Tuning a minibinder against a manganese transporter

The binder covers a stretch of a manganese transporter where helices, a strand and several loops meet. Aromatic and aliphatic side chains lie exposed on this surface, among many lysines and arginines and a few aspartates.

The target sequence, which may be a single domain of the transporter: MSKAVVVKDLFVSYQGNQAIQDVSFSIEEGKIIGIIGPNGAGKSTVMKAVLDLIPRDKGEIRVLGEGIKRVRKRVAYVPQRSDIDWDFPIRVLDVVLIGTYPLLGVLKRPKKEHKEWALQCLKKVGMEDFKDRQIGELSGGQQQRVFLARALAQKAEIFFLDEPFVGIDVTSEETIIQILRELRKEGKTIIVVHHDLSKAEAYFDELLLLNKKLIHYGSVREVLNPNIMSKAYAGQGIFFSSQEEVHSS

The starting binder, 68 residues long: MKLSDSEILALLDEALRLADENPGDPEAMREIEREVEELVKLAGSSEIKFFVLQVLDEIRELERRGRR

A model of the two together, with the target as the first chain:
Amino acid sequence: MSKAVVVKDLFVSYQGNQAIQDVSFSIEEGKIIGIIGPNGAGKSTVMKAVLDLIPRDKGEIRVLGEGIKRVRKRVAYVPQRSDIDWDFPIRVLDVVLIGTYPLLGVLKRPKKEHKEWALQCLKKVGMEDFKDRQIGELSGGQQQRVFLARALAQKAEIFFLDEPFVGIDVTSEETIIQILRELRKEGKTIIVVHHDLSKAEAYFDELLLLNKKLIHYGSVREVLNPNIMSKAYAGQGIFFSSQEEVHSS
Amino acid sequence: MKLSDSEILALLDEALRLADENPGDPEAMREIEREVEELVKLAGSSEIKFFVLQVLDEIRELERRGRR
């Protein structure tokens, strides 16, 4: 089975601090992977380094078997909403149409078929009636669904989502996770930076547990082990999403 | 010295319009590549930076296919 992402010996510094310290991992194609860890663990930093959005001190990165520059049109990215410039007065449909540029080529304009595809993507996320609204007028959950629609419009093979569920309503969260499951069923690979451990078993196939270093990578049940979790969350409240056996003498 | 997402998109659209007006001109394509490379540096948000990088990759691919 092909590897969707291979990271070897990744080091990243941020403002004089070593944010990522010798991280190596391999992600199989066709799975939903959660990147978890405490605040300051470097979760978004690893994602941004894989996407070539920030410089790295060293390390080798392959996406879909290639260097990112060869395959970036096959990769979709949904950043944290806090990283988005909301001063941009753009219509919802136009946001989604931006996603079609990798399909079109940079010197071509959207045709009727691309506009129809963008509308289908909006329908999938339940936002077709808002196509002419300014994106800044929408709720956080509605905005997140529009950005997911833009990612869908790209017809990417691998999807990177950075904290997609933070600050949105339950209905939007449920819509988004169902769409991610459908993408997985189609053989797509989904990588999610995720903070809330309470639904990790329901959402992900595997977890990548970080605290500046790779603590553990494996199935959700394997990683959500008290001994493993304590290595990342020592001195913090630990949330157990499944039954745990605590044996004391 | 970062530009807003709308400023980046306007500059990117202008660069691509100039490319469309000069089809098959290798010197024009190289200049546009350099302009888009500068937009990557000026991008303030990760979202717009990733998009500009996708555009830059396509420009470079077009240059590779256009070489004889």

The binder's third helix makes most of the contact, running from the target's Tyr77 and Arg150 past its Arg72 and Tyr101. The first helix adds contacts with target Asp85, Phe88 and Val106. Every structure and effect described here is computed, and none has been confirmed by experiment. Each variant is compared with the parent sequence, meaning the best design so far, and its mutations are kept only if it does better.

Changing Phe50 to Leu and Glu58 to Lys, both in the third helix, yields a binder predicted to grip the target far less firmly than the parent sequence. Phe50 had rested against target Leu51, Leu53, Arg72, Val75 and Tyr77, while Glu58 paired with target Lys73. The variant has no reliable placement. Leucine may underfill the ring's site, and lysine may repel its former partner.

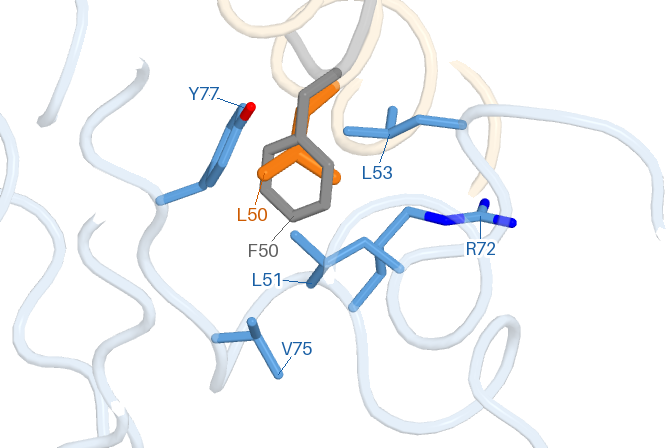
Phe50 to Leu beside target Leu51, Leu53, Arg72, Val75 and Tyr77, with the old side chain gray, the new one orange and target residues blue. Here and below, any dashes link polar atoms that lie close in one sampled model; some don't hold up in repeat predictions, and the text doesn't count them.

Given Leu9 to Phe in the first helix and Ser45 to Thr in a loop, the variant is expected to surpass the parent sequence in binding. Phe9 keeps the contact with target Phe88 and also reaches Ile98, and Thr45 settles against target Asp83, which serine only grazed. Either larger side chain could help by burying more surface. Both are carried forward.

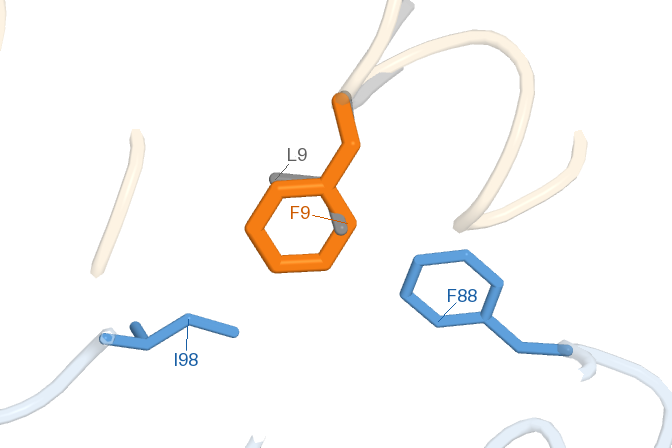
Leu9 to Phe with target Phe88 and Ile98.

Once Leu16 to Phe, Lys49 to Val and Phe50 to Ile are made, the modelled interaction is severely undermined. In the parent, Leu16 touches target Tyr101, Lys49 hydrogen bonds to the backbone of target Leu53, and Phe50 fills its largely hydrophobic site. No dependable complex emerges. Losing the ring is again a suspect, as is placing two beta-branched residues, which favor helices less, side by side.

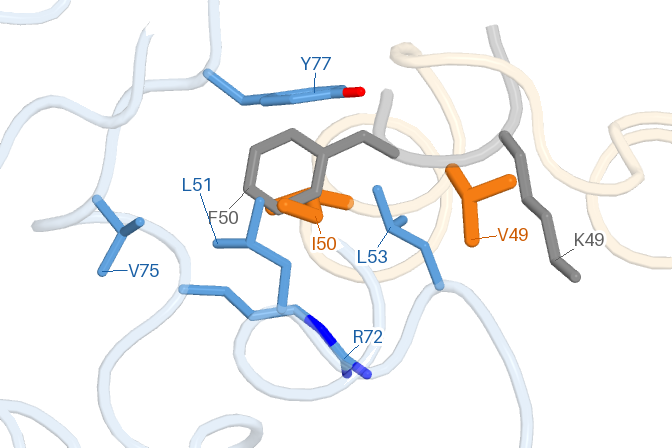
Phe50 to Ile and Lys49 to Val near target Leu53, Arg72 and Tyr77.

Mutating Arg17 to Glu, Asp20 to Arg and Phe50 to Tyr yields a binder predicted to hold the target more firmly. Positions 17 and 20, on the first helix, had only brushed target Lys108. Now Glu17 forms a salt bridge with target Arg109, and Arg20 hydrogen bonds to the backbone of target Val106 and Lys108. Tyr50 retains most of the ring's packing and bonds to the backbone of target Val75, although binder Leu53 and Gln54 lose their hydrogen bonds to the target. The credit cannot be divided, and all three mutations join the parent sequence.

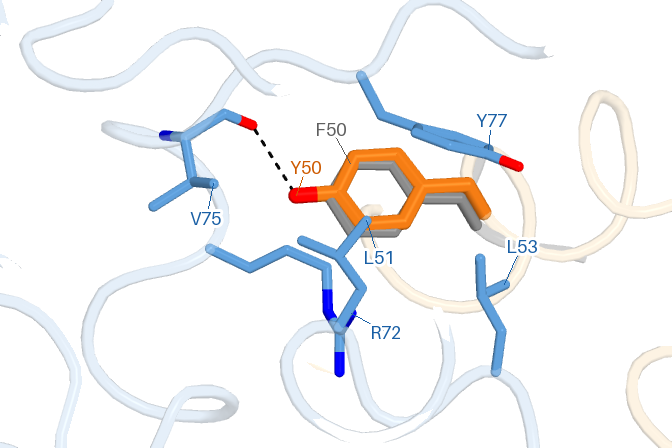
Phe50 to Tyr among target Leu51, Leu53, Arg72, Val75 and Tyr77.

With Ser46 to Thr and Arg65 to Glu, at opposite ends of the third helix, the variant is expected to fall short of the parent in binding. Thr46 trades packing against target Tyr77 for a hydrogen bond to it and touches target Lys48, while position 65 makes no lasting contact in either form. Binder Arg20 loses its bond to target Val106, but the contacts offer no clear cause.

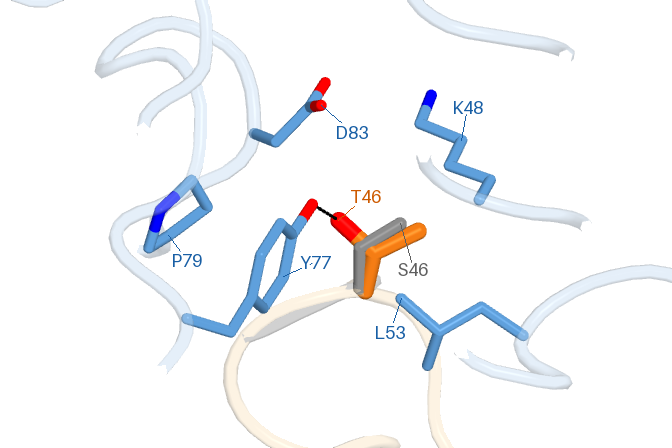
Ser46 to Thr near target Lys48, Tyr77 and Asp83.

After Tyr50 to Trp and Asp57 to Glu, the predicted interaction is greatly weakened. Glu57 keeps the salt bridge to target Arg72. Trp50 occupies the same site as tyrosine but lacks its hydrogen bond to target Val75, and binder Glu58 loses its bond to target Val106. The bulkier ring may shift the helix, though the longer acid could also contribute.

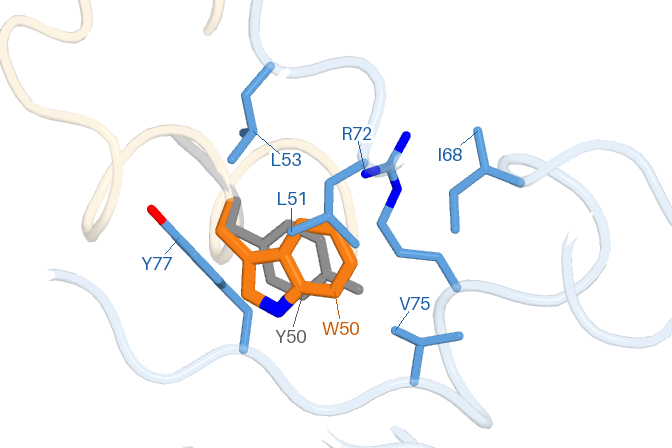
Tyr50 to Trp among target Leu51, Leu53, Arg72, Val75 and Tyr77.

Changing Leu16 to Ile and Lys49 to Arg gives a binder predicted to grip about as firmly as the parent. Ile16 stays on target Tyr101 but leaves Val106, and Arg49 lies against target Leu53 without lysine's backbone hydrogen bond. Those particular contacts seem dispensable, and the parent sequence stands.

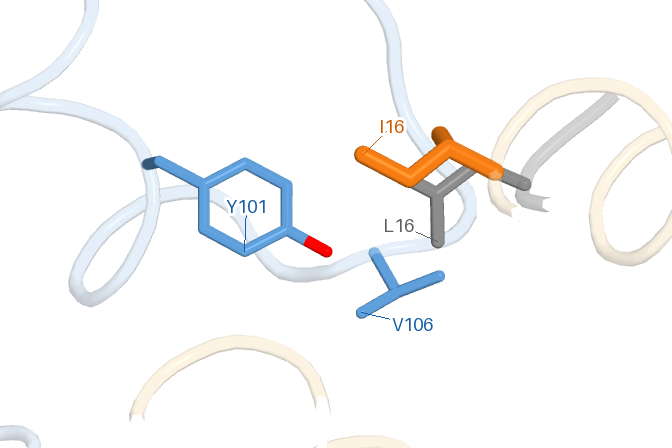
Leu16 to Ile with target Tyr101 and Val106.

Given Ser6 to Tyr and Val55 to Tyr, binding is expected to fall far short of the parent's. Tyr6 still meets target Phe88, and Tyr55 adds a bond to the backbone of target Tyr101. However, binder Phe9 comes off target Phe88, and binder Asp5 loses its hydrogen bond to target Asp85. The added bulk plausibly displaces the first helix.

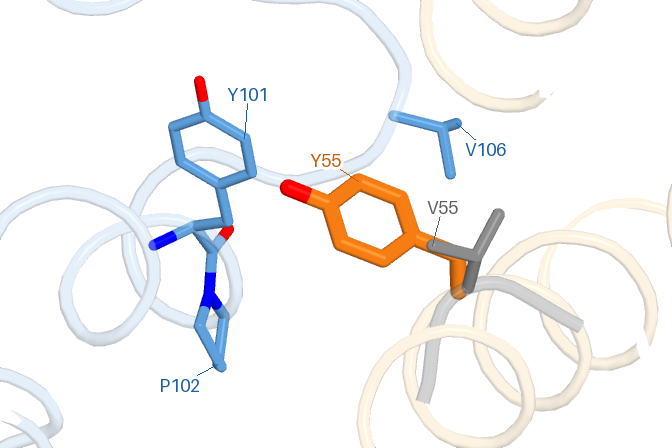
Val55 to Tyr with target Tyr101, Pro102 and Val106.

Once Leu53 to Phe and Gln54 to Phe are made in the middle of the binder's third helix, the computed interaction is badly undermined. Both original residues lean on target Arg72, and the variant cannot be positioned with confidence. There may be too little room there for two more rings.

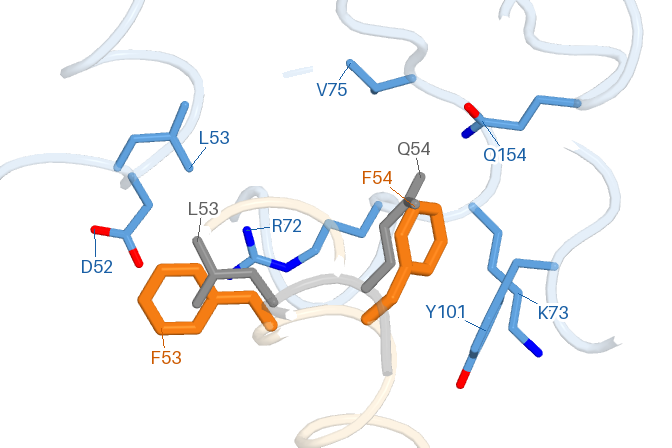
Binder Leu53 to Phe and Gln54 to Phe near target Arg72, Lys73 and Tyr101.

Mutating Asp5 to Glu and Leu62 to Ile yields a much looser predicted grip. Glu5 abandons target Asp85 and Phe88 for Trp86, and Ile62, late in the third helix, loses leucine's contact with target Leu107. Binder Glu17 also parts from target Arg109. Even conservative mutations, it seems, can unsettle both ends of an interface.

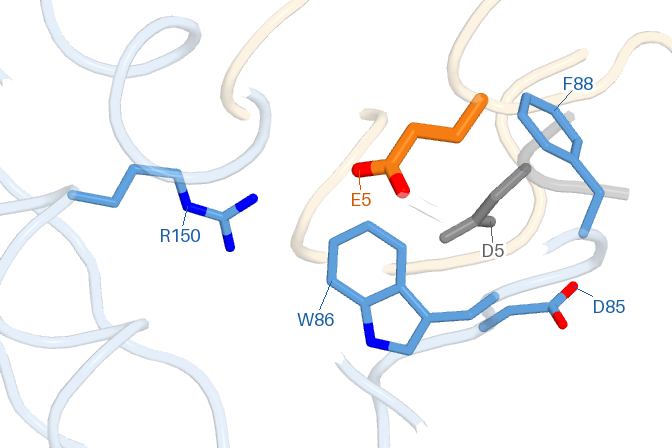
Asp5 to Glu near target Asp85, Trp86 and Phe88.

With Lys49 to Ala, Leu53 to Ile and Glu58 to Asp, the variant is expected to bind far less well than the parent. Ala49 nearly loses touch with target Leu53, Ile53 stays on target Arg72, and binder Thr45 and Ser46 lose their packing. Asp58 gives up the backbone bond to target Val106 but gains a salt bridge to Lys73 and a hydrogen bond to Tyr101. Loosening at the start of the third helix may outweigh those gains.

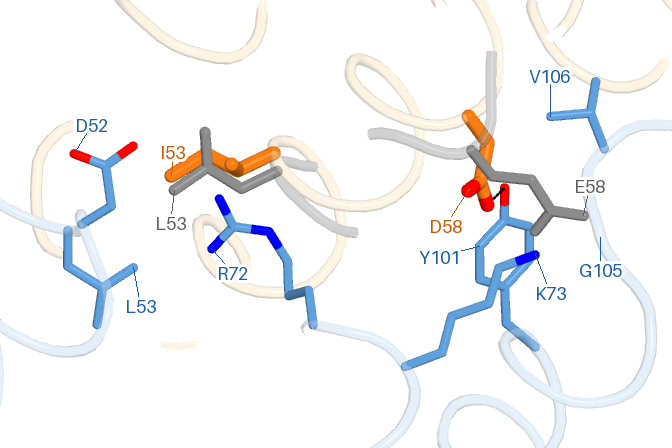
Binder Glu58 to Asp and Leu53 to Ile near target Arg72, Lys73, Tyr101 and Val106.

After Tyr50 to Glu and Asp57 to Gln, the modelled interaction is sharply weakened, with no trustworthy bound structure. The likely costs are a charge in the hydrophobic site around target Leu51 and Tyr77, and the loss of the acid that paired with target Arg72.

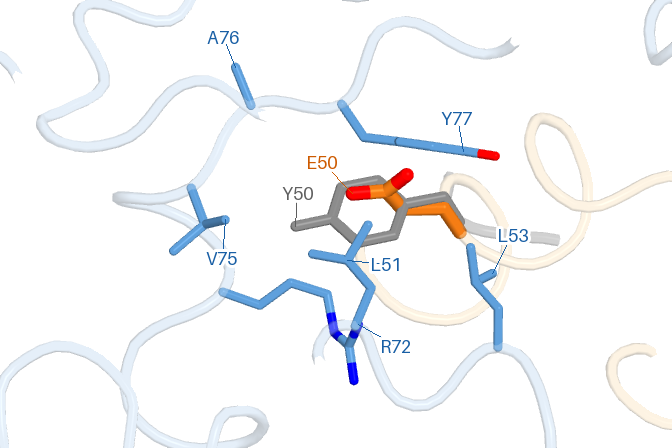
Tyr50 to Glu, overlaid on the parent's pose, with target Leu51, Leu53, Arg72 and Tyr77.

Changing Thr45 to Lys and Gln54 to Asp produces a binder predicted to hold on far less firmly. Thr45 had rested on target Asp83 and Gln54 on target Arg72, and the variant's placement is too uncertain to show new contacts. Aspartate may be too short for position 54, or lysine may fit the loop poorly.

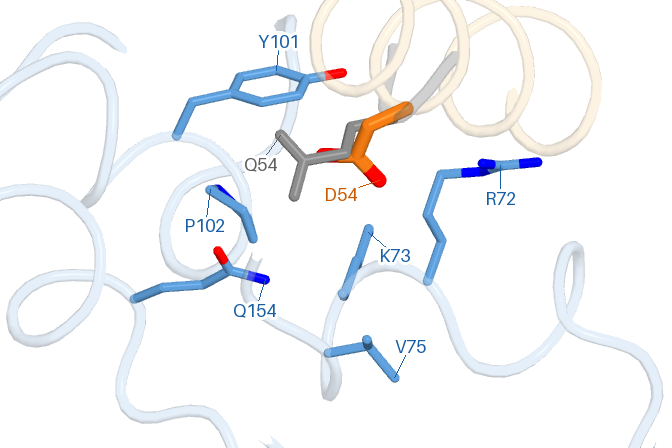
Gln54 to Asp near target Arg72, Tyr101 and Gln154.

Given Ser4 to Thr, Glu47 to Arg and Lys49 to Asn, the variant is expected to trail the parent in binding by a wide margin. Ser4 had only skimmed target Asp85 and Lys49 had bonded to target Leu53, while Glu47 formed a salt bridge with target Arg150. No reliable complex is found, but setting arginine against arginine is a plausible cause.

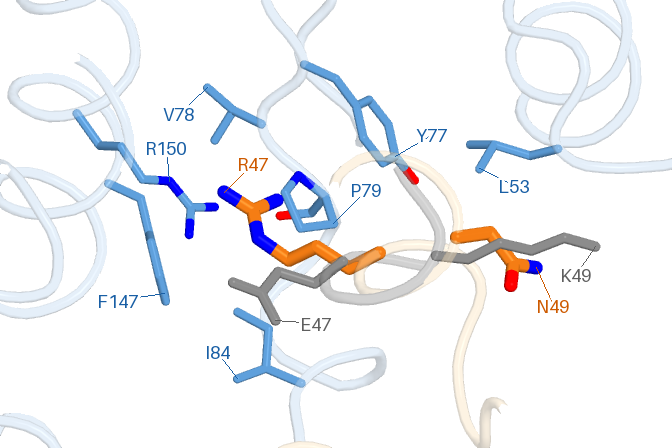
Glu47 to Arg and Lys49 to Asn, overlaid on the parent's pose, with target Leu53, Pro79 and Arg150.

Once Glu47 to Asp and Glu58 to Asp are made, the predicted interaction is strengthened. Asp47 keeps the salt bridge to target Arg150 and adds a hydrogen bond between its backbone and that of target Asp83. Asp58 turns from target Gly105 and Val106 to pair with Lys73 and hydrogen bond to Tyr101. The shorter acids may let the helix sit closer, and both are kept. Asp58 also appeared alongside Ala49 and Ile53, which suggests that those mutations drove the earlier loss.

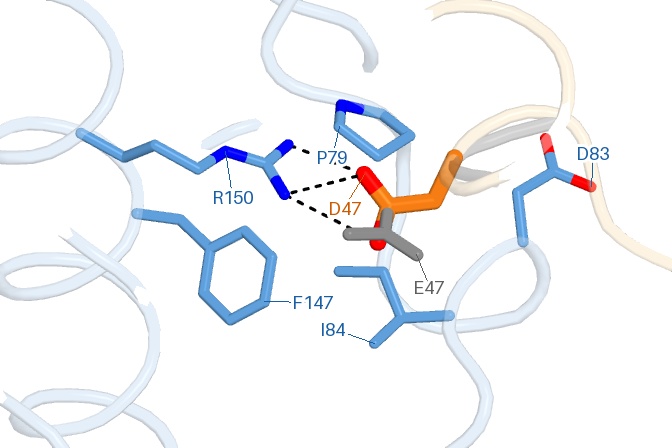
Glu47 to Asp with target Pro79, Asp83, Ile84 and Arg150.

Mutating Arg20 to Ala and Val55 to Trp yields a binder predicted to grip less firmly than this new parent. Ala20 loses the backbone bond to target Lys108 and nearly all the packing against Leu107 and Arg109. Trp55 adds target Val106 to its contact with Tyr101, which apparently fails to compensate, and its bulk may carry a cost too.

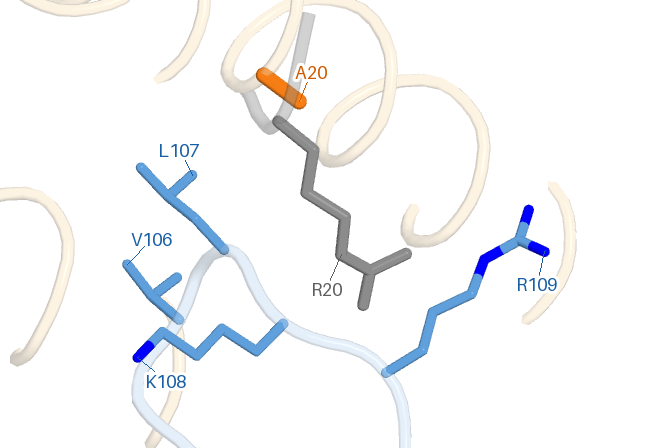
Arg20 to Ala beside target Val106, Leu107, Lys108 and Arg109.

With Phe9 to Lys and Gln54 to Glu, the variant is expected to roughly equal the parent in binding. Lys9 still lies against target Phe88 and Ile98, presumably through its long hydrocarbon stem. Glu54 keeps glutamine's contacts with target Arg72 and Tyr101 and adds a hydrogen bond to Gln154. Neither mutation is kept.

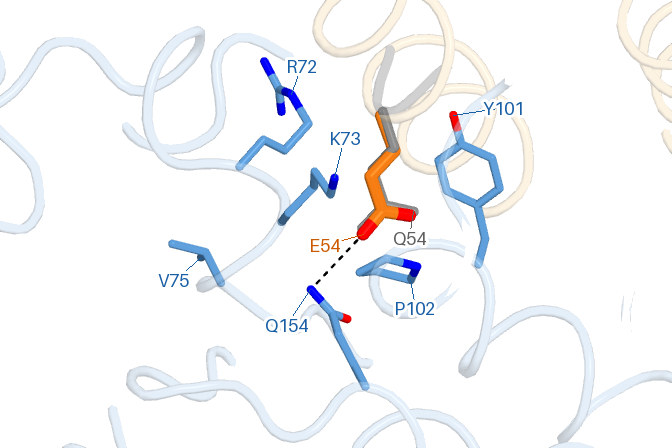
Gln54 to Glu near target Arg72, Tyr101 and Gln154.

After Leu16 to Met and Arg68 to Gln, the modelled interaction is preserved much as in the parent, which stays in place. Met16 reaches target Tyr101 as well as Val106, to no evident benefit, and the binder's last residue has no stable contact in either form.

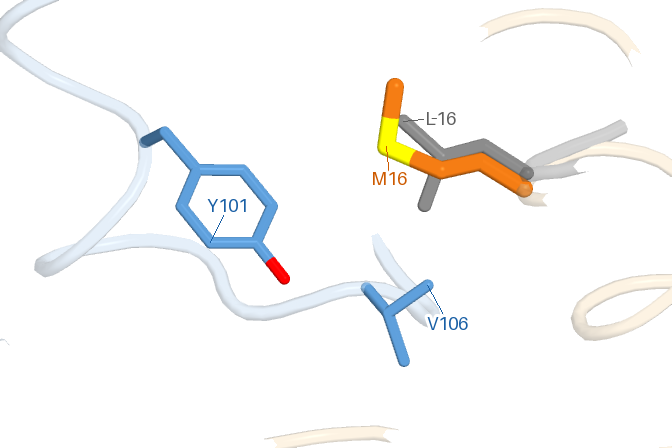
Leu16 to Met with target Tyr101 and Val106.

The best design overall carries Leu9 to Phe, Arg17 to Glu, Asp20 to Arg, Ser45 to Thr, Glu47 to Asp, Phe50 to Tyr and Glu58 to Asp. Its interface is modelled with confidence, and it is predicted to bind far better than the starting binder.

Its sequence: MKLSDSEIFALLDEALELARENPGDPEAMREIEREVEELVKLAGTSDIKYFVLQVLDDIRELERRGRR

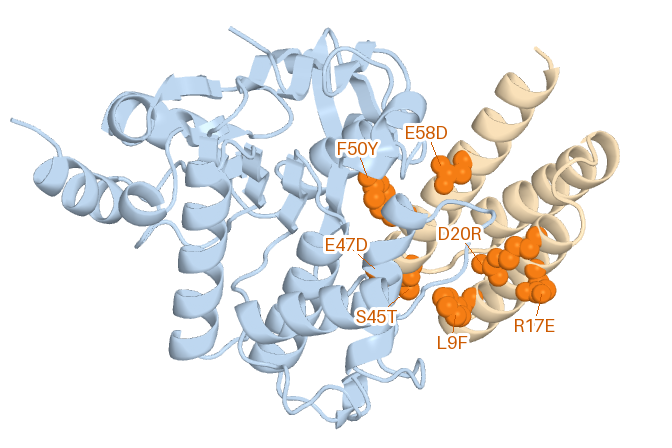
The final complex, with the target pale blue, the binder pale orange and the side chains that differ from the start as orange spheres.

The predictions favor a binder anchored by its third helix. Position 50 suits a single aromatic ring, with tyrosine also able to bond to the backbone of target Val75. Aspartates at 47, 57 and 58 meet target Arg150, Arg72 and Lys73, respectively, and position 54 accepts glutamine or glutamate. In support, the favored design has threonine at 45, a side chain at 9 long enough to span target Phe88 and Ile98, and Glu17 and Arg20 against the target loop from Leu107 to Arg109. Position 16 tolerates leucine, isoleucine or methionine, and 49 lysine or arginine.

The predictions disfavor aliphatic, acidic or oversized residues at 50, positive charge at 47 or 58, large rings at 53 through 55, and short side chains at 20 or 49. They also argue for leaving Asp5 and Leu62 alone. Because every variant combines mutations, each of these preferences is an inference.